# Sixteen-Residue Questions at a Nanobody InterfaceTarget, an anti-sigma factor antagonist from Bacteroidota: MTETDRPMFDLAVSNGPNWKVFHLKGRLMDQQQADRLMGTLDNELTGDHNTVVLDMGELQYMNSTGLNILINVLTKTRNAGGDTLIAAVSHSVRQLFVVTKLDTVFTITPTVDEAVAKLSA
Starting binder, a nanobody, numbered sequentially along the chain: QVQLVESGGGLVQAGDSLRLSCAASGLTLSDNVVGWFRQAPGREREFVASIVGGGFTIYGTDSVKGRFAISRDNAKNTMYLQMNSLKPEDTAVYYCAAFEFGDDDDKYKYWGQGTQVTVSS

Predicted structure:
């Protein structure tokens, strides 16, 4: 639960030494929300910060539009020489990755700390 | 009510091509995760390919990748599987299937009746 019945999509950014953490919250369902995420990526992606960890711990739901934008994020980070890691995905959201076999495409970790550990090694 | 209807199967020789079609009604393919599965006699059902979001494709095994191509025609609400360089081991009943967003199940919900593909050596 969030404090509201139908929380909108929200996004916060944390910095690492050579990566960014995008904290996704609420529901990622429509093109306007997808455009906000991609716009944030365009602003945050630099030569020194070309890897993104998507913290999905507070993302309660996404649909096919949401999956598509995550694929676009992955593509853009890999084209920049980096990567996109998925962290803290809920059971229900993880089922979307499993059903689509996108769990074979993304690096998925149980926690943000584990994703960051992979990048710090 | 949701219906998925496969067509395009048949008997062919090794090295030939076939194109399978999956016409959908009661469900918009572009709003859902859709894919192809196959089942050979005495074997478990096997994932072949899926298409998600705006057209991102995933393939099940290396032996399928590069020979098979999944596609979707949104105007016709129809999914295709182009199968090239067919081998006897591709012999199976081919099913189209759809996973509806909003489900908390880890399985595809809607299935067609299947179309037989037989590849003789």
């Amino acid at each position: 639960m969030t404090e509201t019945d139908r929380p909108m999509f929200d996004l916060a950014v944390s910095n690492g030494p050579n990566w960014k953490v995008f904290h996704l919250k609420g529901r990622l369902m429509d093109q306007q929300q997808a455009d906000r995420l991609m716009g944030t990526l365009d602003n945050e992606l630099t030569g020194d910060h070309n890897t993104v960890v998507l913290d999905m711990g507070e993302l309660q739901y996404m649909n096919s539009t949401g999956l598509n934008i995550l694929i676009n994020v992955l593509t853009k980070t890999r084209n920049a020489g980096g990567d996109t890691l998925i962290a803290a995905v809920s059971h229900s959201v993880r089922q979307l990755f499993v059903v689509t076999k996108l769990d074979t495409v993304f690096t998925i970790t149980p926690t943000v700390d584990e994703a960051v550990a992979k990048l710090s090694a | 009510q949701v219906q998925l209807v496969e067509s395009g199967g048949g008997l062919v020789q090794a090295g030939d091509s076939l194109r399978l079609s999956c016409a959908a009604s009661g469900l918009t393919l572009s709003d859902n995760v859709v894919g192809w599965f196959r089942q050979a006699p005495g074997r478990e059902r096997e994932f072949v390919a899926s298409i998600v979001g705006g057209g991102f494709t995933i393939y099940g095994t290396d032996s399928v990748k590069g020979r098979f191509a999944i596609s979707r025609d949104n105007a016709k609400n129809t999914m295709y599987l182009q199968m090239n360089s067919l081998k006897p081991e591709d012999t199976a009943v081919y099913y189209c299937a759809a996973f509806e967003f909003g489900d908390d199940d880890d399985k595809y919900k809607y299935w067609g009746q299947g179309t037989q593909v037989t590849v003789s050596s």

Every structure and every outcome below is computed, not measured, so experiments could well show different binding effects.

1. We are deciding which designs to keep, so should a binder carrying S30K bind the target worse than the baseline, which for now is the starting nanobody? No, it is predicted to bind about the same. Residue 30 sits in the binder's first loop (CDR1). Ser30 makes no lasting contact with the target, and neither does the lysine that replaces it. The edit adds length and a positive charge, but with nothing on the target in steady reach, that chemistry probably has little to act on. The baseline stays as it was.

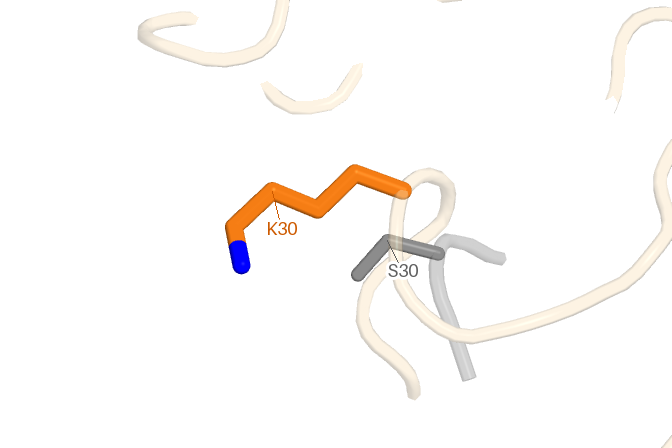
Close-up of S30K, with the old side chain in gray and the new one in orange; target residues would be blue, but none is close enough to be drawn. Throughout, dashed lines are the polar contacts of just the one model drawn; the text counts only contacts that most of the models share.

2. Were the binder to carry G54E, how would it fare against the target relative to the baseline? Likely better, according to the predictions. Residue 54 lies in the second loop (CDR2), near the target's helical residue Asn68. Gly54 only grazes Asn68, and the new glutamate is modelled as doing little more. The contacts therefore don't account for the gain. A polar, charged side chain is at least at ease beside a polar asparagine, which may be part of the reason. G54E is carried forward, and the baseline now includes it.

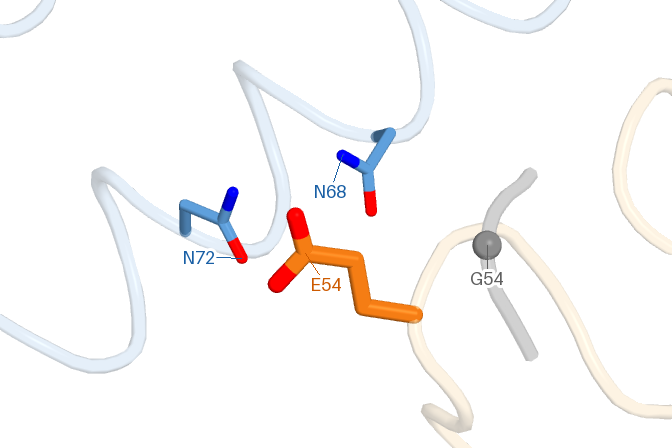
Close-up of G54E, with the target's Asn68 and Asn72 drawn.

3. What happens to affinity for the target when D103E is introduced into the binder? Predicted affinity holds steady. Residue 103 is in the long third loop (CDR3), within a run of four aspartates. Neither Asp103 nor its glutamate replacement shows a steady contact with the target in this comparison. The two side chains carry the same negative charge and differ only by a little length, so a flat result is unsurprising. The baseline is unchanged.

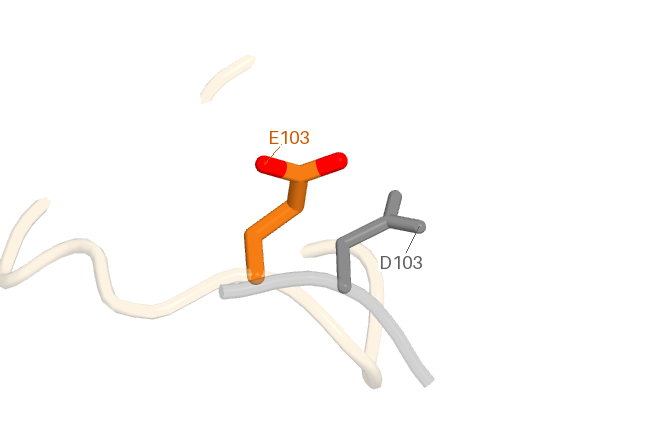
Close-up of D103E, where no target residue is close enough to be drawn.

4. True or false: compared with the baseline, I58L changes binding to the target very little? False; binding is predicted to deteriorate. Residue 58 belongs to the second loop. Ile58 rests against the target's Lys101 and Leu102, and Leu58 keeps both neighbors while adding Val105. More contact, then, comes with a worse prediction. Isoleucine and leucine are equally greasy and nearly the same size, but isoleucine branches closer to the backbone, and that shape may suit this spot better. The design is set aside, and the baseline keeps Ile58.

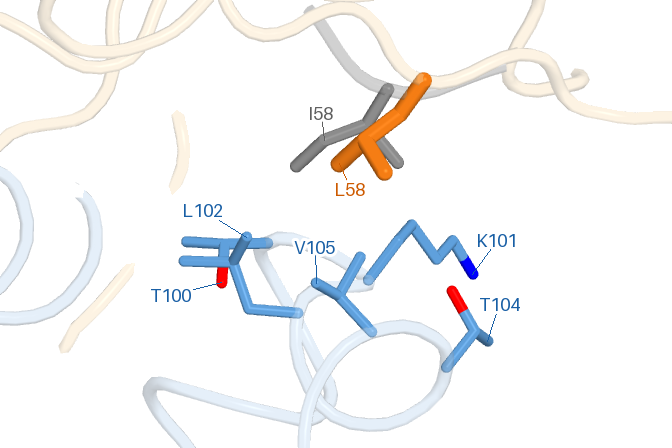
Close-up of I58L, with the target's Thr100, Lys101, Leu102, Thr104 and Val105 drawn.

5. Does N32Y undermine what the baseline already does well against the target? No, it is predicted to keep pace. Residue 32 is in the first loop, where Asn32 brushes lightly against the target's Ser64. Tyr32 loses even that touch. Since the original contact was so slight, there was probably little to lose, and the larger aromatic ring finds no steady partner of its own. The baseline carries on with Asn32.

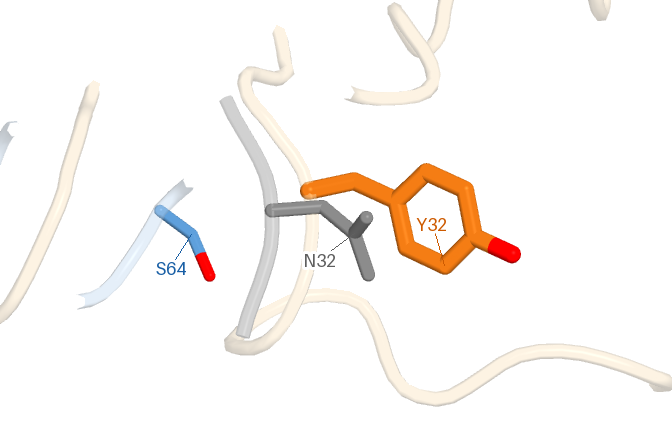
Close-up of N32Y, with the target's Ser64 drawn.

6. If we are choosing designs to keep, should the F56L variant bind the target worse than the baseline? No, the prediction puts it at about the same level. Residue 56 is in the second loop. In the baseline, Phe56 lies against the target's Ile71 and Val105, both greasy. Leu56 holds on to Val105 but gives up Ile71. Leucine is smaller and has no ring, yet it is still greasy, which may be enough to preserve binding here. The edit is not adopted, and Phe56 remains.

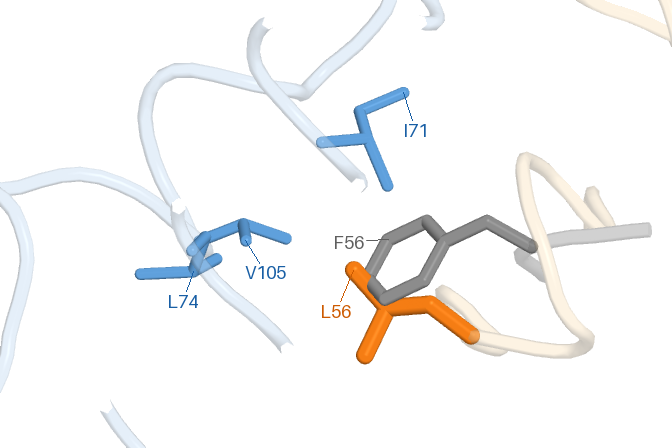
Close-up of F56L, with the target's Ile71, Leu74 and Val105 drawn.

7. Were the binder to carry D106S, how would it compare with the baseline? It is likely to bind better, as modelled. Residue 106 closes the aspartate run in the third loop. Asp106 lightly touches the target's Gln95 and Val99; Ser106 touches Leu96 and Val99 just as lightly. With contacts this faint on both sides, they say little about the gain. One plausible reason is that the edit removes a negative charge from beside uncharged residues and leaves a small, neutral side chain. D106S is kept, so the baseline now carries G54E and D106S.

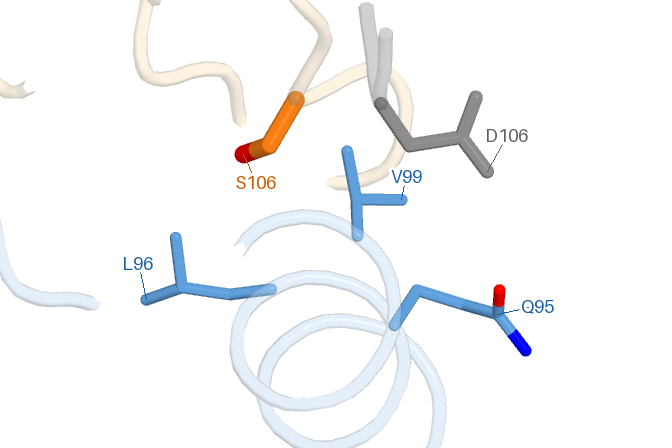
Close-up of D106S, with the target's Gln95, Leu96 and Val99 drawn.

8. What happens to affinity when F101Q is introduced? Predicted affinity falls sharply. Phe101, in the third loop, sits against four target residues: Asn63, Ser64, Leu67 and Leu96. With Gln101, the model no longer settles on a trustworthy way for the binder to sit, so there are no new contacts to interpret. Glutamine is polar and lacks the aromatic ring, and it likely can't replace the greasy contact that phenylalanine makes with the two leucines. The baseline keeps Phe101.

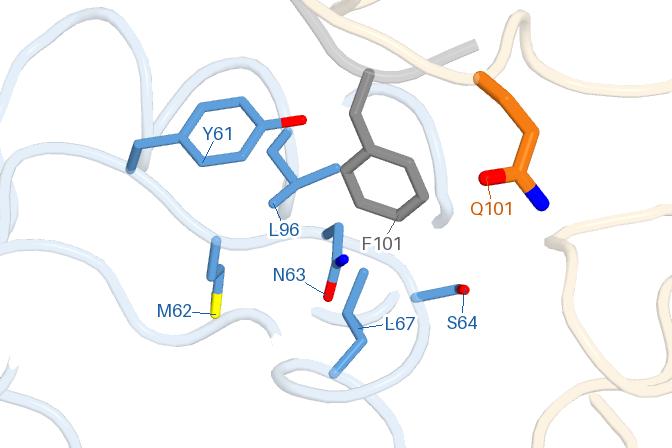
Close-up of F101Q, with the variant laid onto the earlier design's pose and the target's Tyr61, Met62, Asn63, Ser64, Leu67 and Leu96 drawn.

9. True or false: D104G changes binding to the target very little compared with the baseline? True, as far as the predictions go. Residue 104 is in the middle of the third loop's aspartate run. Asp104 just reaches the target's Ser92, and Gly104 lies near both Ser92 and Gln95, again only lightly. The edit removes a charge and the whole side chain, yet the prediction hardly moves, which suggests that the aspartate's side chain was contributing little. The baseline stays put.

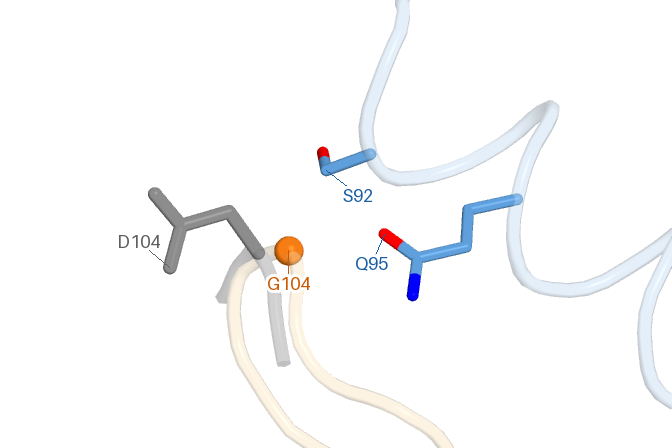
Close-up of D104G, with the target's Ser92 and Gln95 drawn.

10. Does F56W undermine what the baseline already does well? Yes, and the predicted loss is large. This is the second-loop position where leucine was tried earlier. Trp56 keeps Phe56's contacts with the target's Ile71 and Val105 and adds Leu74, while the binder's Val33 gains a contact with Thr100. On contacts alone, the design looks no poorer, so they don't explain the drop. Tryptophan is bulkier than phenylalanine, and the extra size may be hard to accommodate, whereas the smaller leucine was tolerated. Phe56 stays in the baseline.

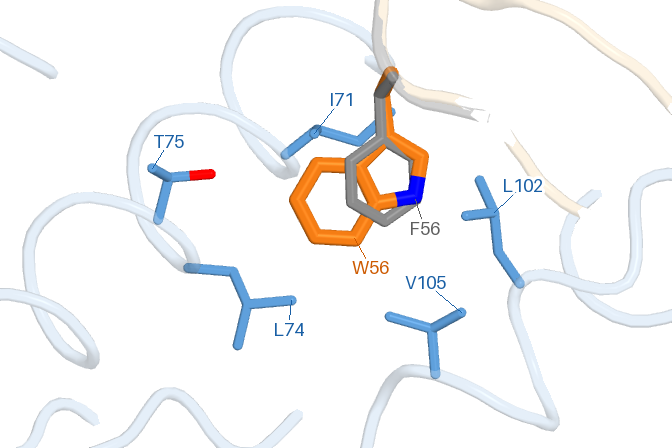
Close-up of F56W, with the target's Ile71, Leu74, Thr75, Leu102 and Val105 drawn.

11. Would we expect the Y108R variant to bind the target worse than the baseline? Yes, far worse by prediction. Tyr108, near the end of the third loop, rests against the target's Val99. Arg108 makes no steady contact, and the whole binder shifts in the model. Val33 picks up Thr100 and Ile58 picks up Val105, but Phe101 loses Ser64. Arginine gives up the aromatic ring and brings a positive charge, a poor match for a greasy valine, which may be why the contact is lost. The baseline retains Tyr108.

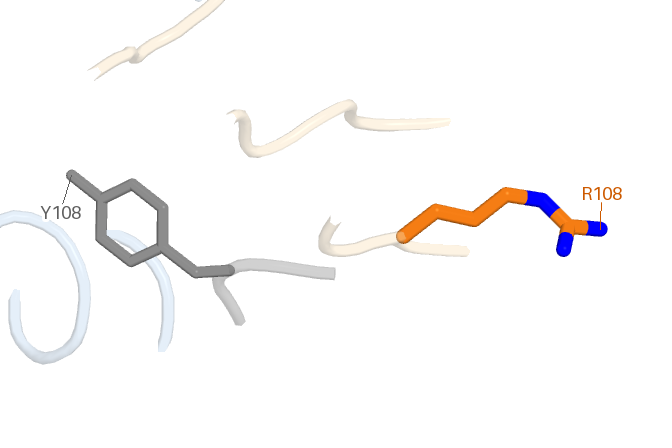
Close-up of Y108R, with the old binder laid onto the new pose and no target residue close enough to be drawn.

12. Were the binder to carry G102L, how would it fare relative to the baseline? Likely on par, the model suggests. Residue 102 is in the third loop, next to Phe101. Both Gly102 and Leu102 of the binder merely skim the target's Tyr61. Next door, the binder's Asp103 gains a salt bridge with the target's Arg27, a pairing of opposite charges. Even so, the prediction doesn't improve, and the contacts don't say what offsets the new bridge. The baseline keeps Gly102.

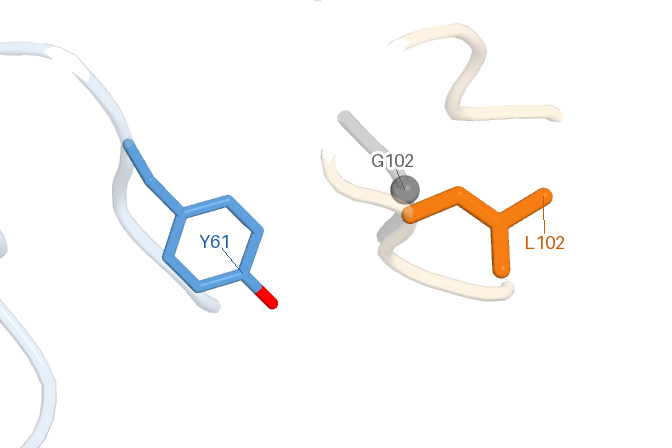
Close-up of G102L, with the target's Tyr61 drawn.

13. What happens to affinity when I58M is introduced? Predicted affinity falls. This is the second-loop position where leucine also fared worse. In the current baseline, Ile58 lies against the target's Leu102; Met58 reaches Lys101, Leu102 and Val105. Once again, a wider set of contacts accompanies a poorer prediction. Methionine is greasy but unbranched and flexible, so the result fits the idea that isoleucine's compact, branched shape matters here. Ile58 remains in the baseline.

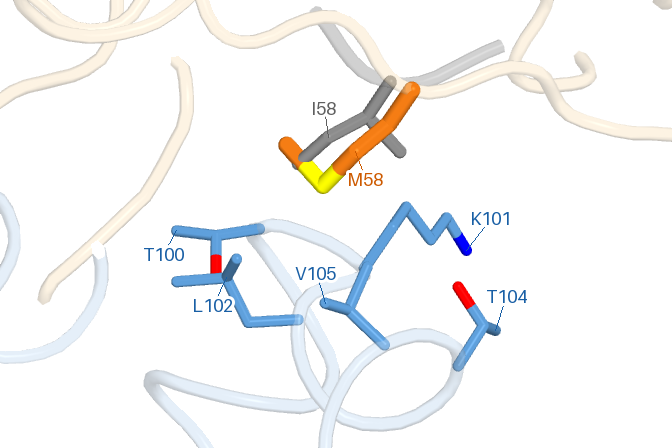
Close-up of I58M, with the target's Thr100, Lys101, Leu102, Thr104 and Val105 drawn.

14. True or false: Y108L makes very little difference to binding compared with the baseline? False; binding is predicted to deteriorate, though less severely than with arginine at this position. Leu108 loses Tyr108's contact with the target's Val99, and the binder shifts again. The backbones of Ser30 and Val33 gain hydrogen bonds to Asn68 and Ser64, while Asp31's backbone loses its own to Ser64. Phe99 also loses Leu96, and Phe101 loses Asn63. Leucine is greasy but has no ring, so greasiness alone seems not to be enough here. The baseline still has Tyr108.

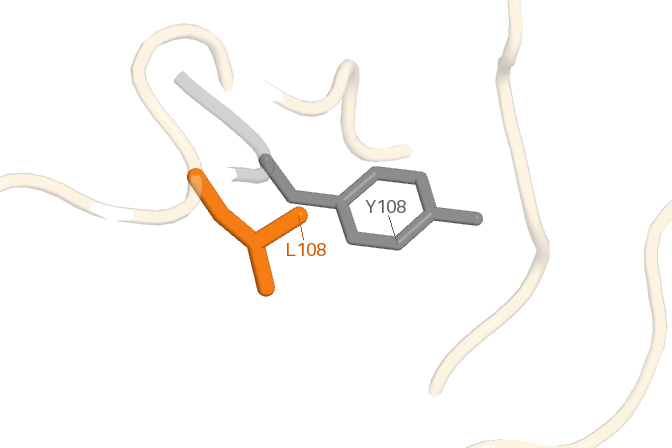
Close-up of Y108L, with the old binder laid onto the new pose and no target residue close enough to be drawn.

15. Does F99L undermine what the baseline already does well? No, it builds on it, with better binding predicted. Phe99, at the start of the third loop, touches the target's Leu96, Val99 and Thr100. Leu99 keeps only Val99. Nearby, however, the binder's Val33 now meets Thr100, Phe56 meets Leu102 and Ile58 meets Lys101. The smaller leucine stays greasy and may leave room for these neighbors to settle against the target. F99L is carried forward, joining G54E and D106S in the baseline.

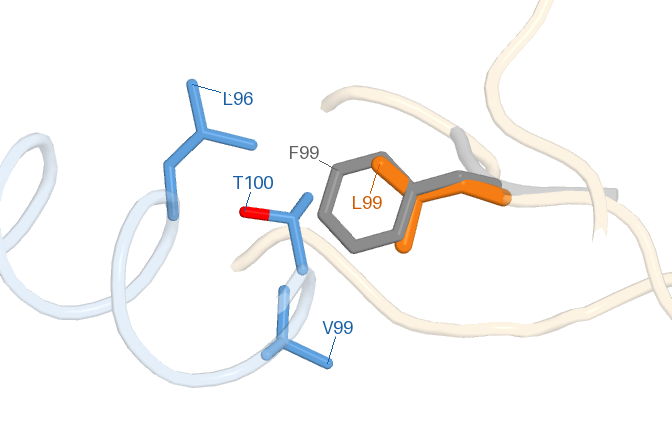
Close-up of F99L, with the target's Leu96, Val99 and Thr100 drawn.

16. Should the V52I variant bind the target worse than the baseline? No, about the same is predicted. Val52, in the second loop, lies against the target's Ile71, and Ile52 keeps that contact while adding Leu102. The edit only makes a greasy side chain slightly larger, and the added contact brings no predicted gain. Val52 was probably already filling its role well enough. The baseline keeps it.

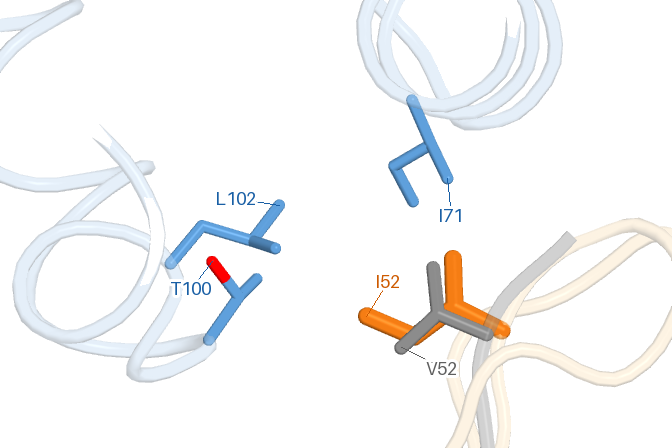
Close-up of V52I, with the target's Ile71, Thr100 and Leu102 drawn.

The best design overall carries G54E, D106S and F99L, and is predicted to bind far better than the starting nanobody: QVQLVESGGGLVQAGDSLRLSCAASGLTLSDNVVGWFRQAPGREREFVASIVGEGFTIYGTDSVKGRFAISRDNAKNTMYLQMNSLKPEDTAVYYCAALEFGDDDSKYKYWGQGTQVTVSS

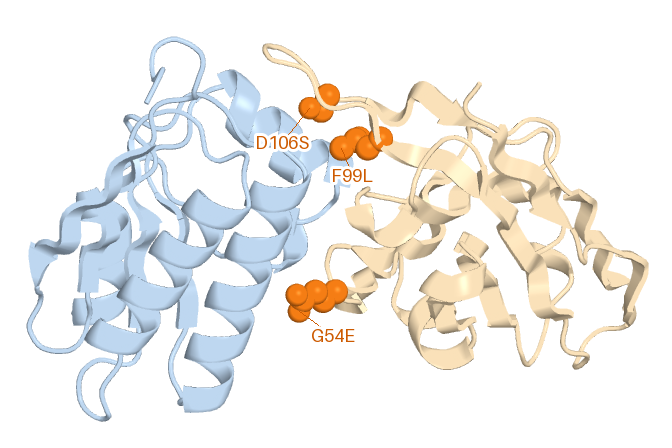
The whole final complex, with the target in pale blue, the binder in pale orange and the side chains that differ from the start shown as orange spheres.

What does this target want from a binder? The predictions favor a greasy core with a polar rim. In the third loop, position 101 wants phenylalanine against Asn63, Ser64, Leu67 and Leu96; the polar glutamine is the edit to avoid. Position 108 wants tyrosine against Val99, since both ringless replacements fare worse, the charged arginine most of all. At position 99, leucine is favored over phenylalanine, even though it touches less of the target itself.

In the second loop, position 58 favors isoleucine beside Lys101 and Leu102, and both leucine and methionine are best avoided. Position 56 needs a greasy side chain of moderate size: phenylalanine and leucine come out level, while tryptophan is predicted to be far worse. Valine and isoleucine serve equally well at position 52, against Ile71.

Around this core, glutamate is favored over glycine at position 54, near Asn68, and serine over aspartate at position 106, near Gln95, though the contacts explain neither gain well. In the final model, Asp103 pairs with Arg27, but an earlier design with that pairing gained nothing from it, so its value is uncertain. The edits tried at positions 30, 32, 102 and 104 change little, so these look like poor places to seek large gains. Val33, Phe47 and Asp105 also touch the target in the final model, but they were never varied, so their importance remains open.

The broader lesson is that counting contacts is not enough. Several edits here add contacts without any predicted benefit, and the favored ones match the size, shape and polarity of the side chain to its surroundings.